The target is a bacterial coil-containing protein, and the binder is a 126-residue nanobody. The site is a largely helical surface, rich in glutamate and arginine, with a few nonpolar side chains among the charges.

Target sequence: MVIHTAPNTKYAKGVRWLAELYEKKQIGNLTAQTLNKLVDMETSRVRMQLEEIERVLADYERQYGMSSVEFFEKYDSGQTDDRMDFVEWASLTKMAEHLRQNLEAVSIEEKL

Starting nanobody: QVQLQESGGGLVQAGGSLTLSCAVSGLISSINAVGWFRQAPGKEREFVAAITSGGGSTYYTDSVKGRFTISRDNAKNTVFLQMNSLKPEDTAVYYCAAKLYGGGGSVYSPSSYKYWGQGTQVTVSS

This is the structural model for those sequences.
Amino acid sequence: MVIHTAPNTKYAKGVRWLAELYEKKQIGNLTAQTLNKLVDMETSRVRMQLEEIERVLADYERQYGMSSVEFFEKYDSGQTDDRMDFVEWASLTKMAEHLRQNLEAVSIEEKL
Amino acid sequence: QVQLQESGGGLVQAGGSLTLSCAVSGLISSINAVGWFRQAPGKEREFVAAITSGGGSTYYTDSVKGRFTISRDNAKNTVFLQMNSLKPEDTAVYYCAAKLYGGGGSVYSPSSYKYWGQGTQVTVSS
């Protein structure tokens, strides 16, 4: 289970403004360094979450002799039973994909 | 943009031990896991073991559990496979491979690993 801090709309516009300043190179050096650190911290958090989920997926894959991608295709098309572990397996498969997409969006500068 | 180089293969008698090394270079921060796979003559490449970059979780195929240990040395960017109690059935070319965080797929599947080494031969004589 992942617990997220509820968004504080008071700061949402400010965060977008800082991103715009960063892109336009109109941001102070200390502020830019702080933003870099925050991006690194959040990236590391997501990577660790993904590794934890992938470990659970690997246990299911070994137990049932099927990849999570293959399982999800069958699950999503209604070709599986309504088991509680299948519900968890499908949910975690989707969450892992969501986290991978987030990491792709954040790590663009590392891929040359 | 990730390079892997295996070493440590050779000929050993049944019951013996070998340590394989996989030197990793390039975009190391992008690596989710390093895995070892093996391919015997006439057979498909099969998963042996893997270790994750962040938490260091380890995975093993059933036939090597208790005999093989995967580990890493982050200072040297090197992943090791300690192979003990070797059997003639362990004879194969051993490959190390890197799975990236942004990729998908099973830790057990060769198709999940984007970068591969050239392989090192392990031969276990009876």

Numbering runs sequentially along each chain, with no antibody scheme. However plausible they look, the structures and binding effects described here are computed, not measured.

At the start, the nanobody's Thr52, Tyr101 and the backbones of Gly54 and Gly55 hydrogen-bond to target Glu51. Its Lys99 forms a salt bridge with target Glu54, while Tyr59 and Tyr108 lie further along the helix. Each step modifies the template, meaning the best design so far.

## Step 1: CDR2 and Tyr101

Thr52→Ser, Ser53→Asn, Gly54→Phe and Tyr101→Phe together lower predicted affinity sharply. No reliable pose emerges, so we can reason only from the old contacts. Phenylalanine keeps the ring of Tyr101 but lacks the hydroxyl that can bond to target Glu51. That is a plausible cost, though inseparable from the CDR2 changes around the same glutamate.

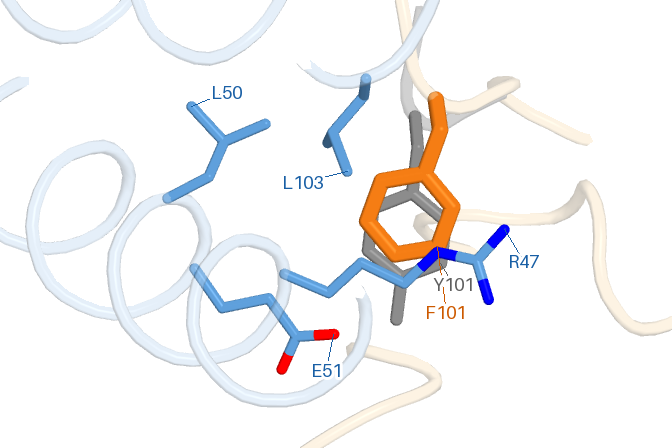
Tyr101→Phe laid onto the template's pose by target Arg47, Leu50, Glu51 and Leu103, with the old side chain gray, the new one orange and the target blue. Here and below, any dashes link polar atoms that lie close in one sampled model; the text goes by what most predictions agree on, which may be fewer bonds.

## Step 2: Positions 54 and 102

With Gly54→Lys and Gly102→Ala, predicted affinity increases, and this becomes the template. Gly54 offered only a backbone hydrogen bond to target Glu51. Lysine keeps it, bonds to target Ser44, and lies against Ser44, Met48 and Glu51. A long aliphatic stem with a polar tip suits such a mixed surface. The binder's Ser53 backbone also gains a bond to Glu51. Position 102 only grazes the target either way, so lysine is the likelier contributor, although it is not tested alone.

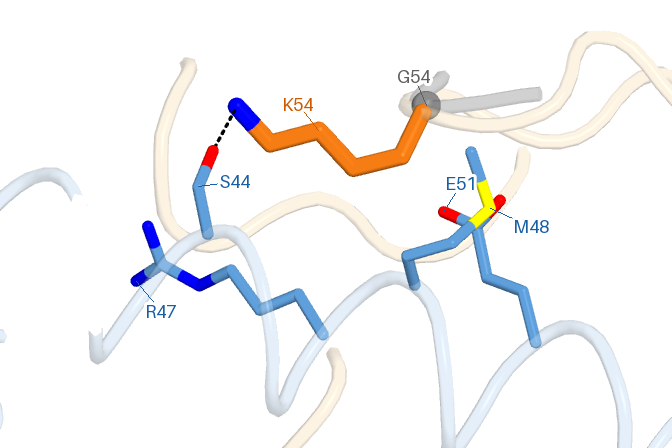
Gly54→Lys beside target Ser44, Arg47, Met48 and Glu51.

## Step 3: The CDR3 glycines

Gly104→Thr with Gly105→Leu is predicted to impair binding severely. Both glycines merely brush target Arg100, and the variant cannot be placed with confidence. Lost contacts hardly explain this; perhaps the loop needs glycine's small size or backbone freedom.

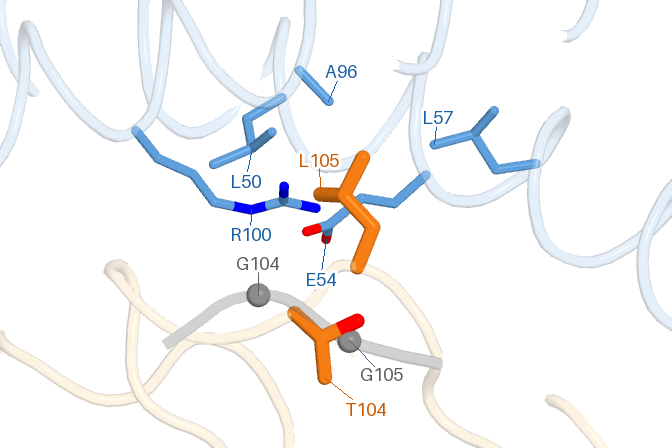
Gly104→Thr and Gly105→Leu laid onto the template's pose, near target Leu50, Glu54, Leu57, Ala96 and Arg100.

## Step 4: Positions 26 and 55

Gly26→His and Gly55→Leu are predicted to improve binding, and both are carried forward. Leucine retains the backbone bond to target Glu51 and adds packing against Met48, Glu51 and Glu52. Methionine and the methylene groups of glutamates can make a useful nonpolar patch even on a charged helix. Position 26 has no lasting contact before or after, so the gain probably comes from leucine.

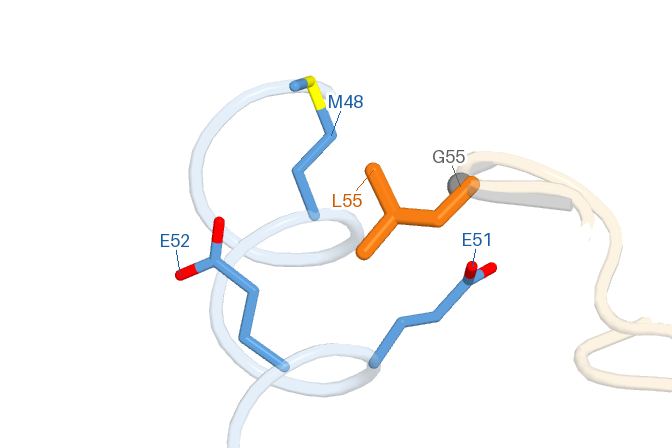
Gly55→Leu with target Met48, Glu51 and Glu52.

## Step 5: Positions 57 and 103

Predicted affinity is lower with Ser57→Asn and Gly103→Thr, so the template stays. Ser57 hydrogen-bonds to target Arg55, whereas the asparagine finds no steady partner, and position 103 has none in either design. The nanobody also sits differently, which makes the lost bond a partial explanation at most.

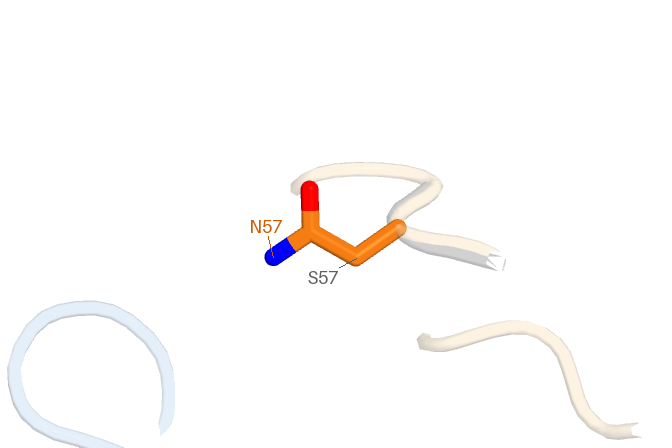
Ser57→Asn with the old binder laid onto the new pose, and no target residue near enough to draw.

## Step 6: CDR2 and Lys99

Combining Thr52→Ser, Lys54→Phe, Ser57→Gly and Lys99→Arg gives far lower predicted affinity. There is no trustworthy complex to inspect. Phenylalanine and glycine cannot reproduce the side-chain bonds to target Ser44 and Arg55, and arginine, though still positive, would reshape the salt bridge to target Glu54. Any of these could contribute.

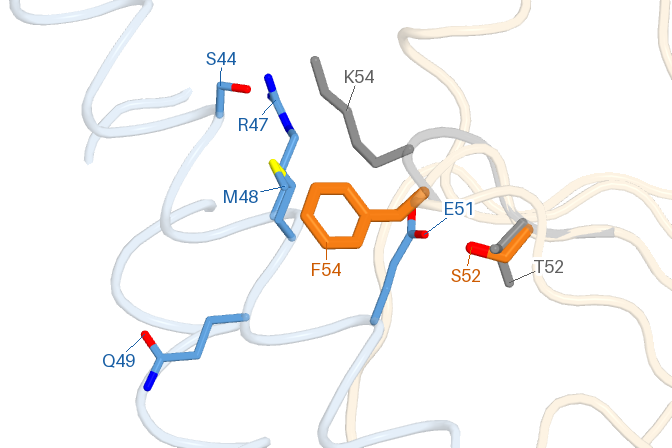
Lys54→Phe and Thr52→Ser laid onto the template's pose, with target Ser44, Arg47, Met48, Gln49 and Glu51.

## Step 7: Positions 55 and 101

After Leu55→Phe and Tyr101→Leu, predicted affinity decreases steeply, and the pose becomes uncertain. In the template, Tyr101 rests against target Arg47, Leu50, Glu51 and Leu103 while hydrogen-bonding to Glu51. Leucine supplies neither the flat ring nor the hydroxyl. The bulkier Phe55 may also fit the patch by target Met48 poorly.

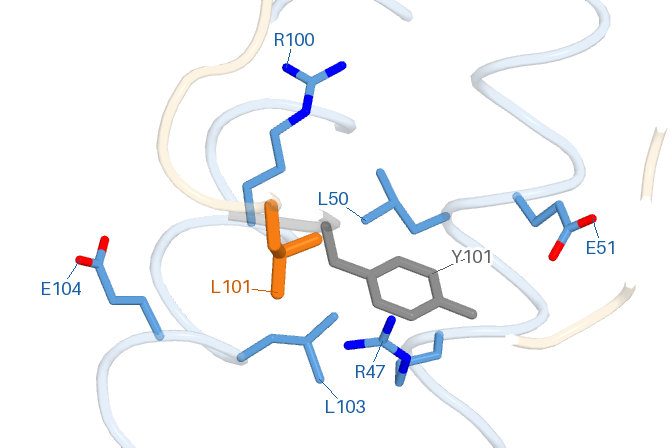
Tyr101→Leu among target Arg47, Leu50, Glu51, Arg100, Leu103 and Glu104.

## Step 8: All three loops

Ser30→His, Asn32→Gly, Ser57→Gln and Gly104→Leu are predicted to impair binding greatly. No convincing pose is found. Glycine removes the amide with which Asn32 bonds to target Glu54, and glutamine may be too long to copy Ser57's bond to target Arg55. The other changes add bulk where the template scarcely meets the target.

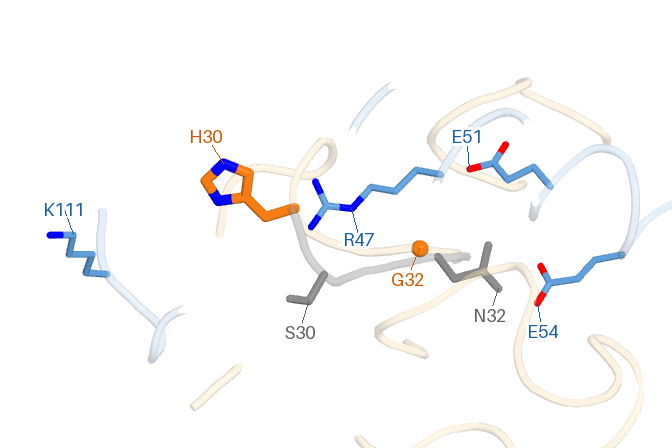
Ser30→His and Asn32→Gly laid onto the template's pose, near target Arg47, Glu51, Glu54 and Lys111.

## Step 9: Positions 26 and 54

His26→Glu and Lys54→Arg bring a large decrease in predicted affinity, leaving no dependable pose. Arginine preserves the charge, but its broad guanidinium may not fit where lysine reaches target Ser44. His26 has no steady contact, yet an indirect effect of the new negative charge cannot be excluded.

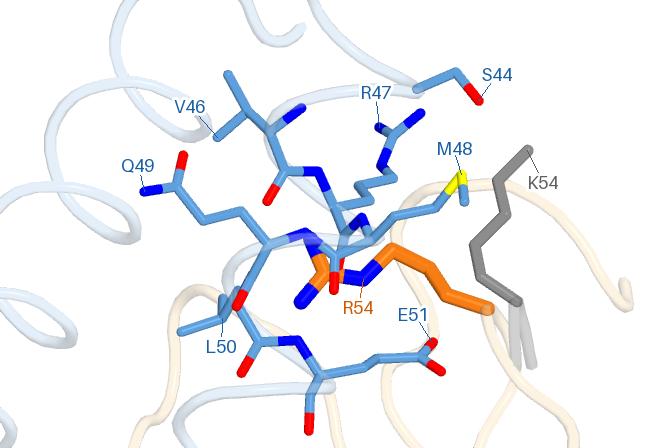
Lys54→Arg laid onto the template's pose, with target residues including Ser44, Arg47, Met48 and Glu51.

## Step 10: Prolines in CDR2 and CDR3

With Leu55→Met, Ser57→Pro, Ser106→Ala and Val107→Pro, predicted affinity is much lower. The binding mode is unresolved, but the hydroxyls that bonded to target Arg55 and Glu61 are both gone. Prolines also restrict the backbone and may distort both loops, so we learn little about methionine itself.

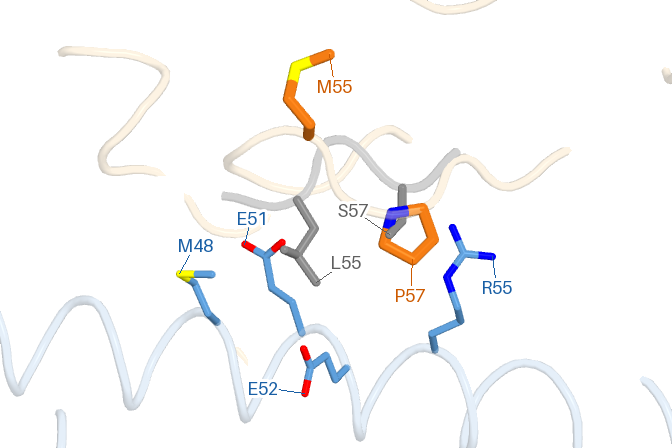
Leu55→Met and Ser57→Pro laid onto the template's pose, beside target Met48, Glu51, Glu52 and Arg55.

## Step 11: Positions 58 and 106

The pair Thr58→Trp and Ser106→Asp is predicted to impair binding strongly. Ser106 hydrogen-bonds to target Glu61, and aspartate would set one carboxylate against another. Thr58 only skims target Arg55, but tryptophan needs much more room. Without a credible pose, repulsion and crowding both remain guesses.

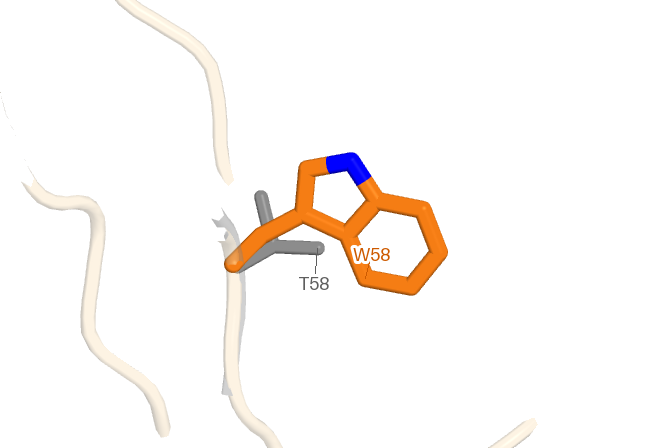
Thr58→Trp laid onto the template's pose, with no target residue close enough to draw.

## Step 12: Positions 55 and 57

Leu55→Lys and Ser57→Ala decrease predicted affinity sharply, and the nanobody has no well-defined placement. Lysine might look attractive beside target Glu51 and Glu52, but it replaces a branched nonpolar group that packs against them and Met48. Alanine meanwhile gives up the bond to target Arg55. Any charge attraction apparently fails to compensate.

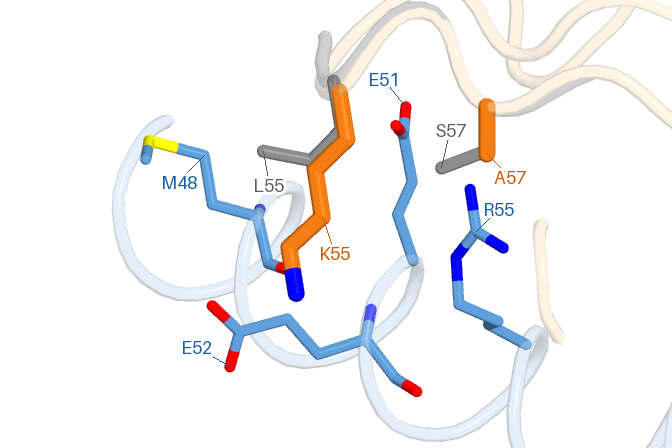
Leu55→Lys and Ser57→Ala laid onto the template's pose, by target Met48, Glu51, Glu52 and Arg55.

## Step 13: Small residues in CDR2 and CDR3

For Thr52→Ser, Ser57→Asn, Gly103→Thr and Ser112→Ala, predicted affinity is higher, and all four enter the template. Ser52 keeps threonine's hydrogen bond and packing with target Glu51. Asn57 trades the bond to target Arg55 for one to the Glu51 backbone, and lies against Arg55. Positions 103 and 112 make no steady contact.

Asn57 and Thr103 are the very pair that lowers predicted affinity in step 5, so Ser52, Ala112 or both must make the difference. Perhaps removing the methyl group at 52 lets CDR2 settle, but the contacts do not establish that.

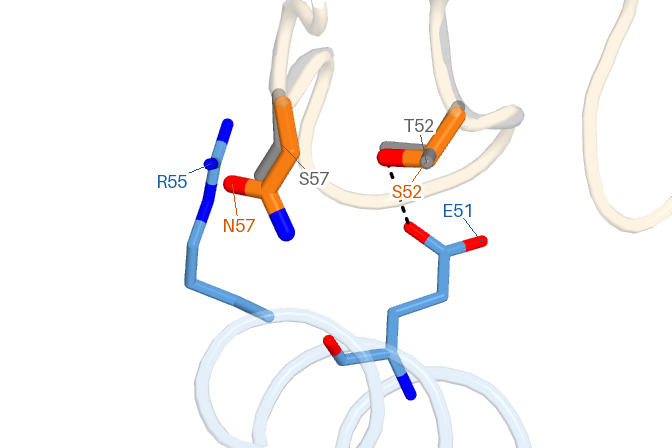
Thr52→Ser and Ser57→Asn with target Glu51 and Arg55.

## Step 14: Positions 30, 52, 55 and 103

Ser30→Ala, Ser52→Tyr, Leu55→Ile and Thr103→Arg leave predicted affinity far lower. Tyr52 contacts target Glu51 and Glu54 but loses serine's hydrogen bond, while Ile55 touches target Arg55 in place of Met48. Ala30 and Arg103 make only glancing contact.

Nearby, the binder's Asn57 and Thr58 lose their hydrogen bonds, and Tyr59 swaps packing on target Arg55 for a bond to its backbone. Binder Asp62 gains a salt bridge to target Arg62, though binder Lys65 brings a like charge close. The gains seem too small to offset a disturbed CDR2.

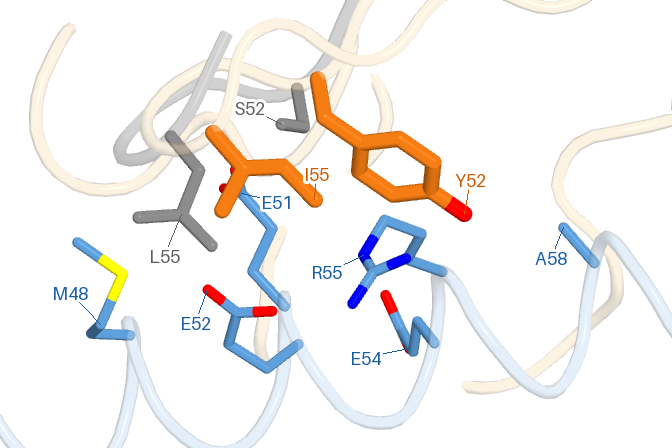
Leu55→Ile and Ser52→Tyr with target Met48, Glu51, Glu52, Glu54, Arg55 and Ala58.

## Step 15: Charges at 32 and 53

On making Asn32→Arg and Ser53→Asp, predicted affinity decreases. Arg32 turns a hydrogen bond with target Glu54 into a salt bridge, but binder Lys99 loses its own bridge to that residue. Asp53 keeps the backbone bond to target Glu51 while placing a negative charge beside it, and the binder's Asn57 and Thr58 lose their bonds. In effect one salt bridge replaces another, probably at a cost to CDR2.

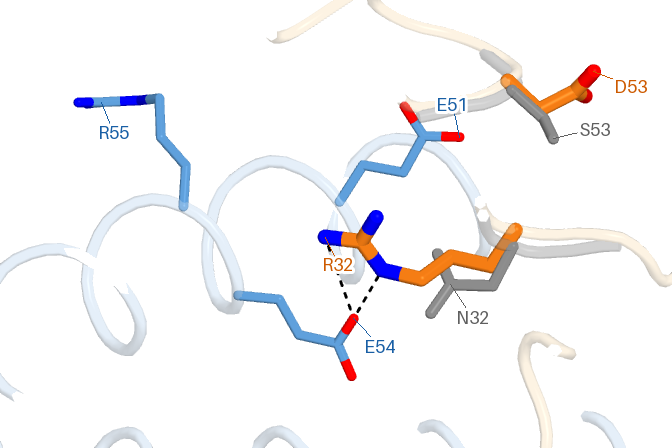
Asn32→Arg and Ser53→Asp near target Glu51, Glu54 and Arg55.

## Step 16: Positions 57 and 59

Asn57→Arg with Tyr59→Phe is predicted to impair binding severely. Between them, the old residues hold the target helix at Glu51, Arg55 and Ala58. The variant adopts another pose, with Arg57 bonding to target Tyr75 and Phe59 against target Gly78. These new contacts come at the expense of the original ones and appear to be a poor exchange.

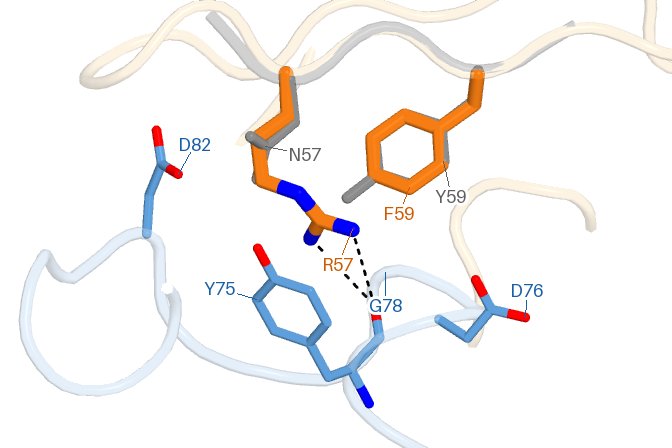
Asn57→Arg and Tyr59→Phe with the old binder laid onto the new pose, near target Tyr75, Asp76, Gly78 and Asp82.

## Step 17: Glycines and a serine

Ala33→Ser, Leu55→Gly, Asn57→Gly and Ala102→Gly produce a large decrease in predicted affinity, with no secure pose. Positions 33 and 102 have little or no contact to lose. Glycines at 55 and 57, however, remove side chains that cover target Met48, Glu51, Glu52 and Arg55, and probably loosen the loop as well.

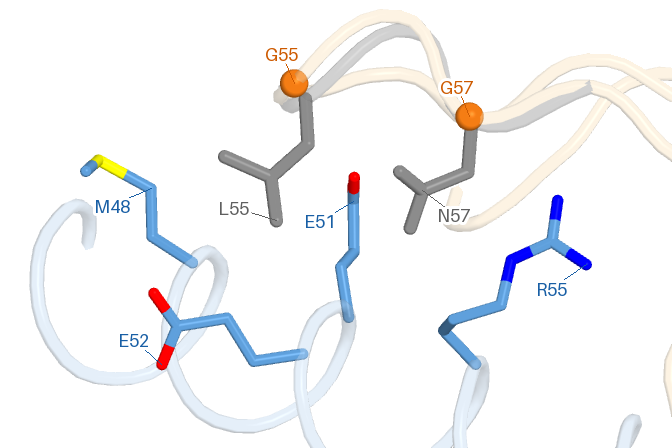
Leu55→Gly and Asn57→Gly laid onto the template's pose, with target Met48, Glu51, Glu52 and Arg55.

## The resulting design

The best design is the one from step 13, with far higher predicted affinity than the start. It carries Gly26→His, Thr52→Ser, Gly54→Lys, Gly55→Leu, Ser57→Asn, Gly102→Ala, Gly103→Thr and Ser112→Ala.

Final nanobody: QVQLQESGGGLVQAGGSLTLSCAVSHLISSINAVGWFRQAPGKEREFVAAISSKLGNTYYTDSVKGRFTISRDNAKNTVFLQMNSLKPEDTAVYYCAAKLYATGGSVYSPSAYKYWGQGTQVTVSS

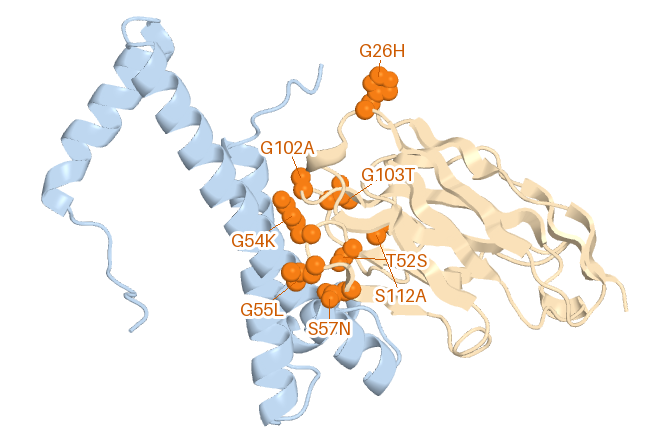
The whole final complex, with the target pale blue, the binder pale orange and side chains that differ from the start as orange spheres.

## What this target wants

The predictions favor a binder that surrounds target Glu51 with hydrogen bonds, from a small hydroxyl residue at 52, the backbone of 53 to 55, and Tyr101. Around that core they favor lysine at 54 reaching target Ser44, leucine at 55 covering target Met48, and a compact polar residue at 57, where asparagine depends on its context. Because changes always come in groups, these individual preferences are inferred.

The rest of the modelled interface pairs binder Asn32 and Lys99 with target Glu54, Ser106 with target Glu61, and the Ser29 and Thr58 backbones with target Arg47 and Arg55 respectively. The binder's Tyr59 and Tyr108 supply aromatic packing around target Ala58.

The predictions disfavor designs with aromatic bulk at 52, 54 or 55, arginine at 54 or 57, aspartate facing the target's glutamates, or replacements for Tyr101, Gly104 and Gly105. Charged as this surface is, they seem to reward close packing and an intact hydrogen-bond network more than extra charge pairs.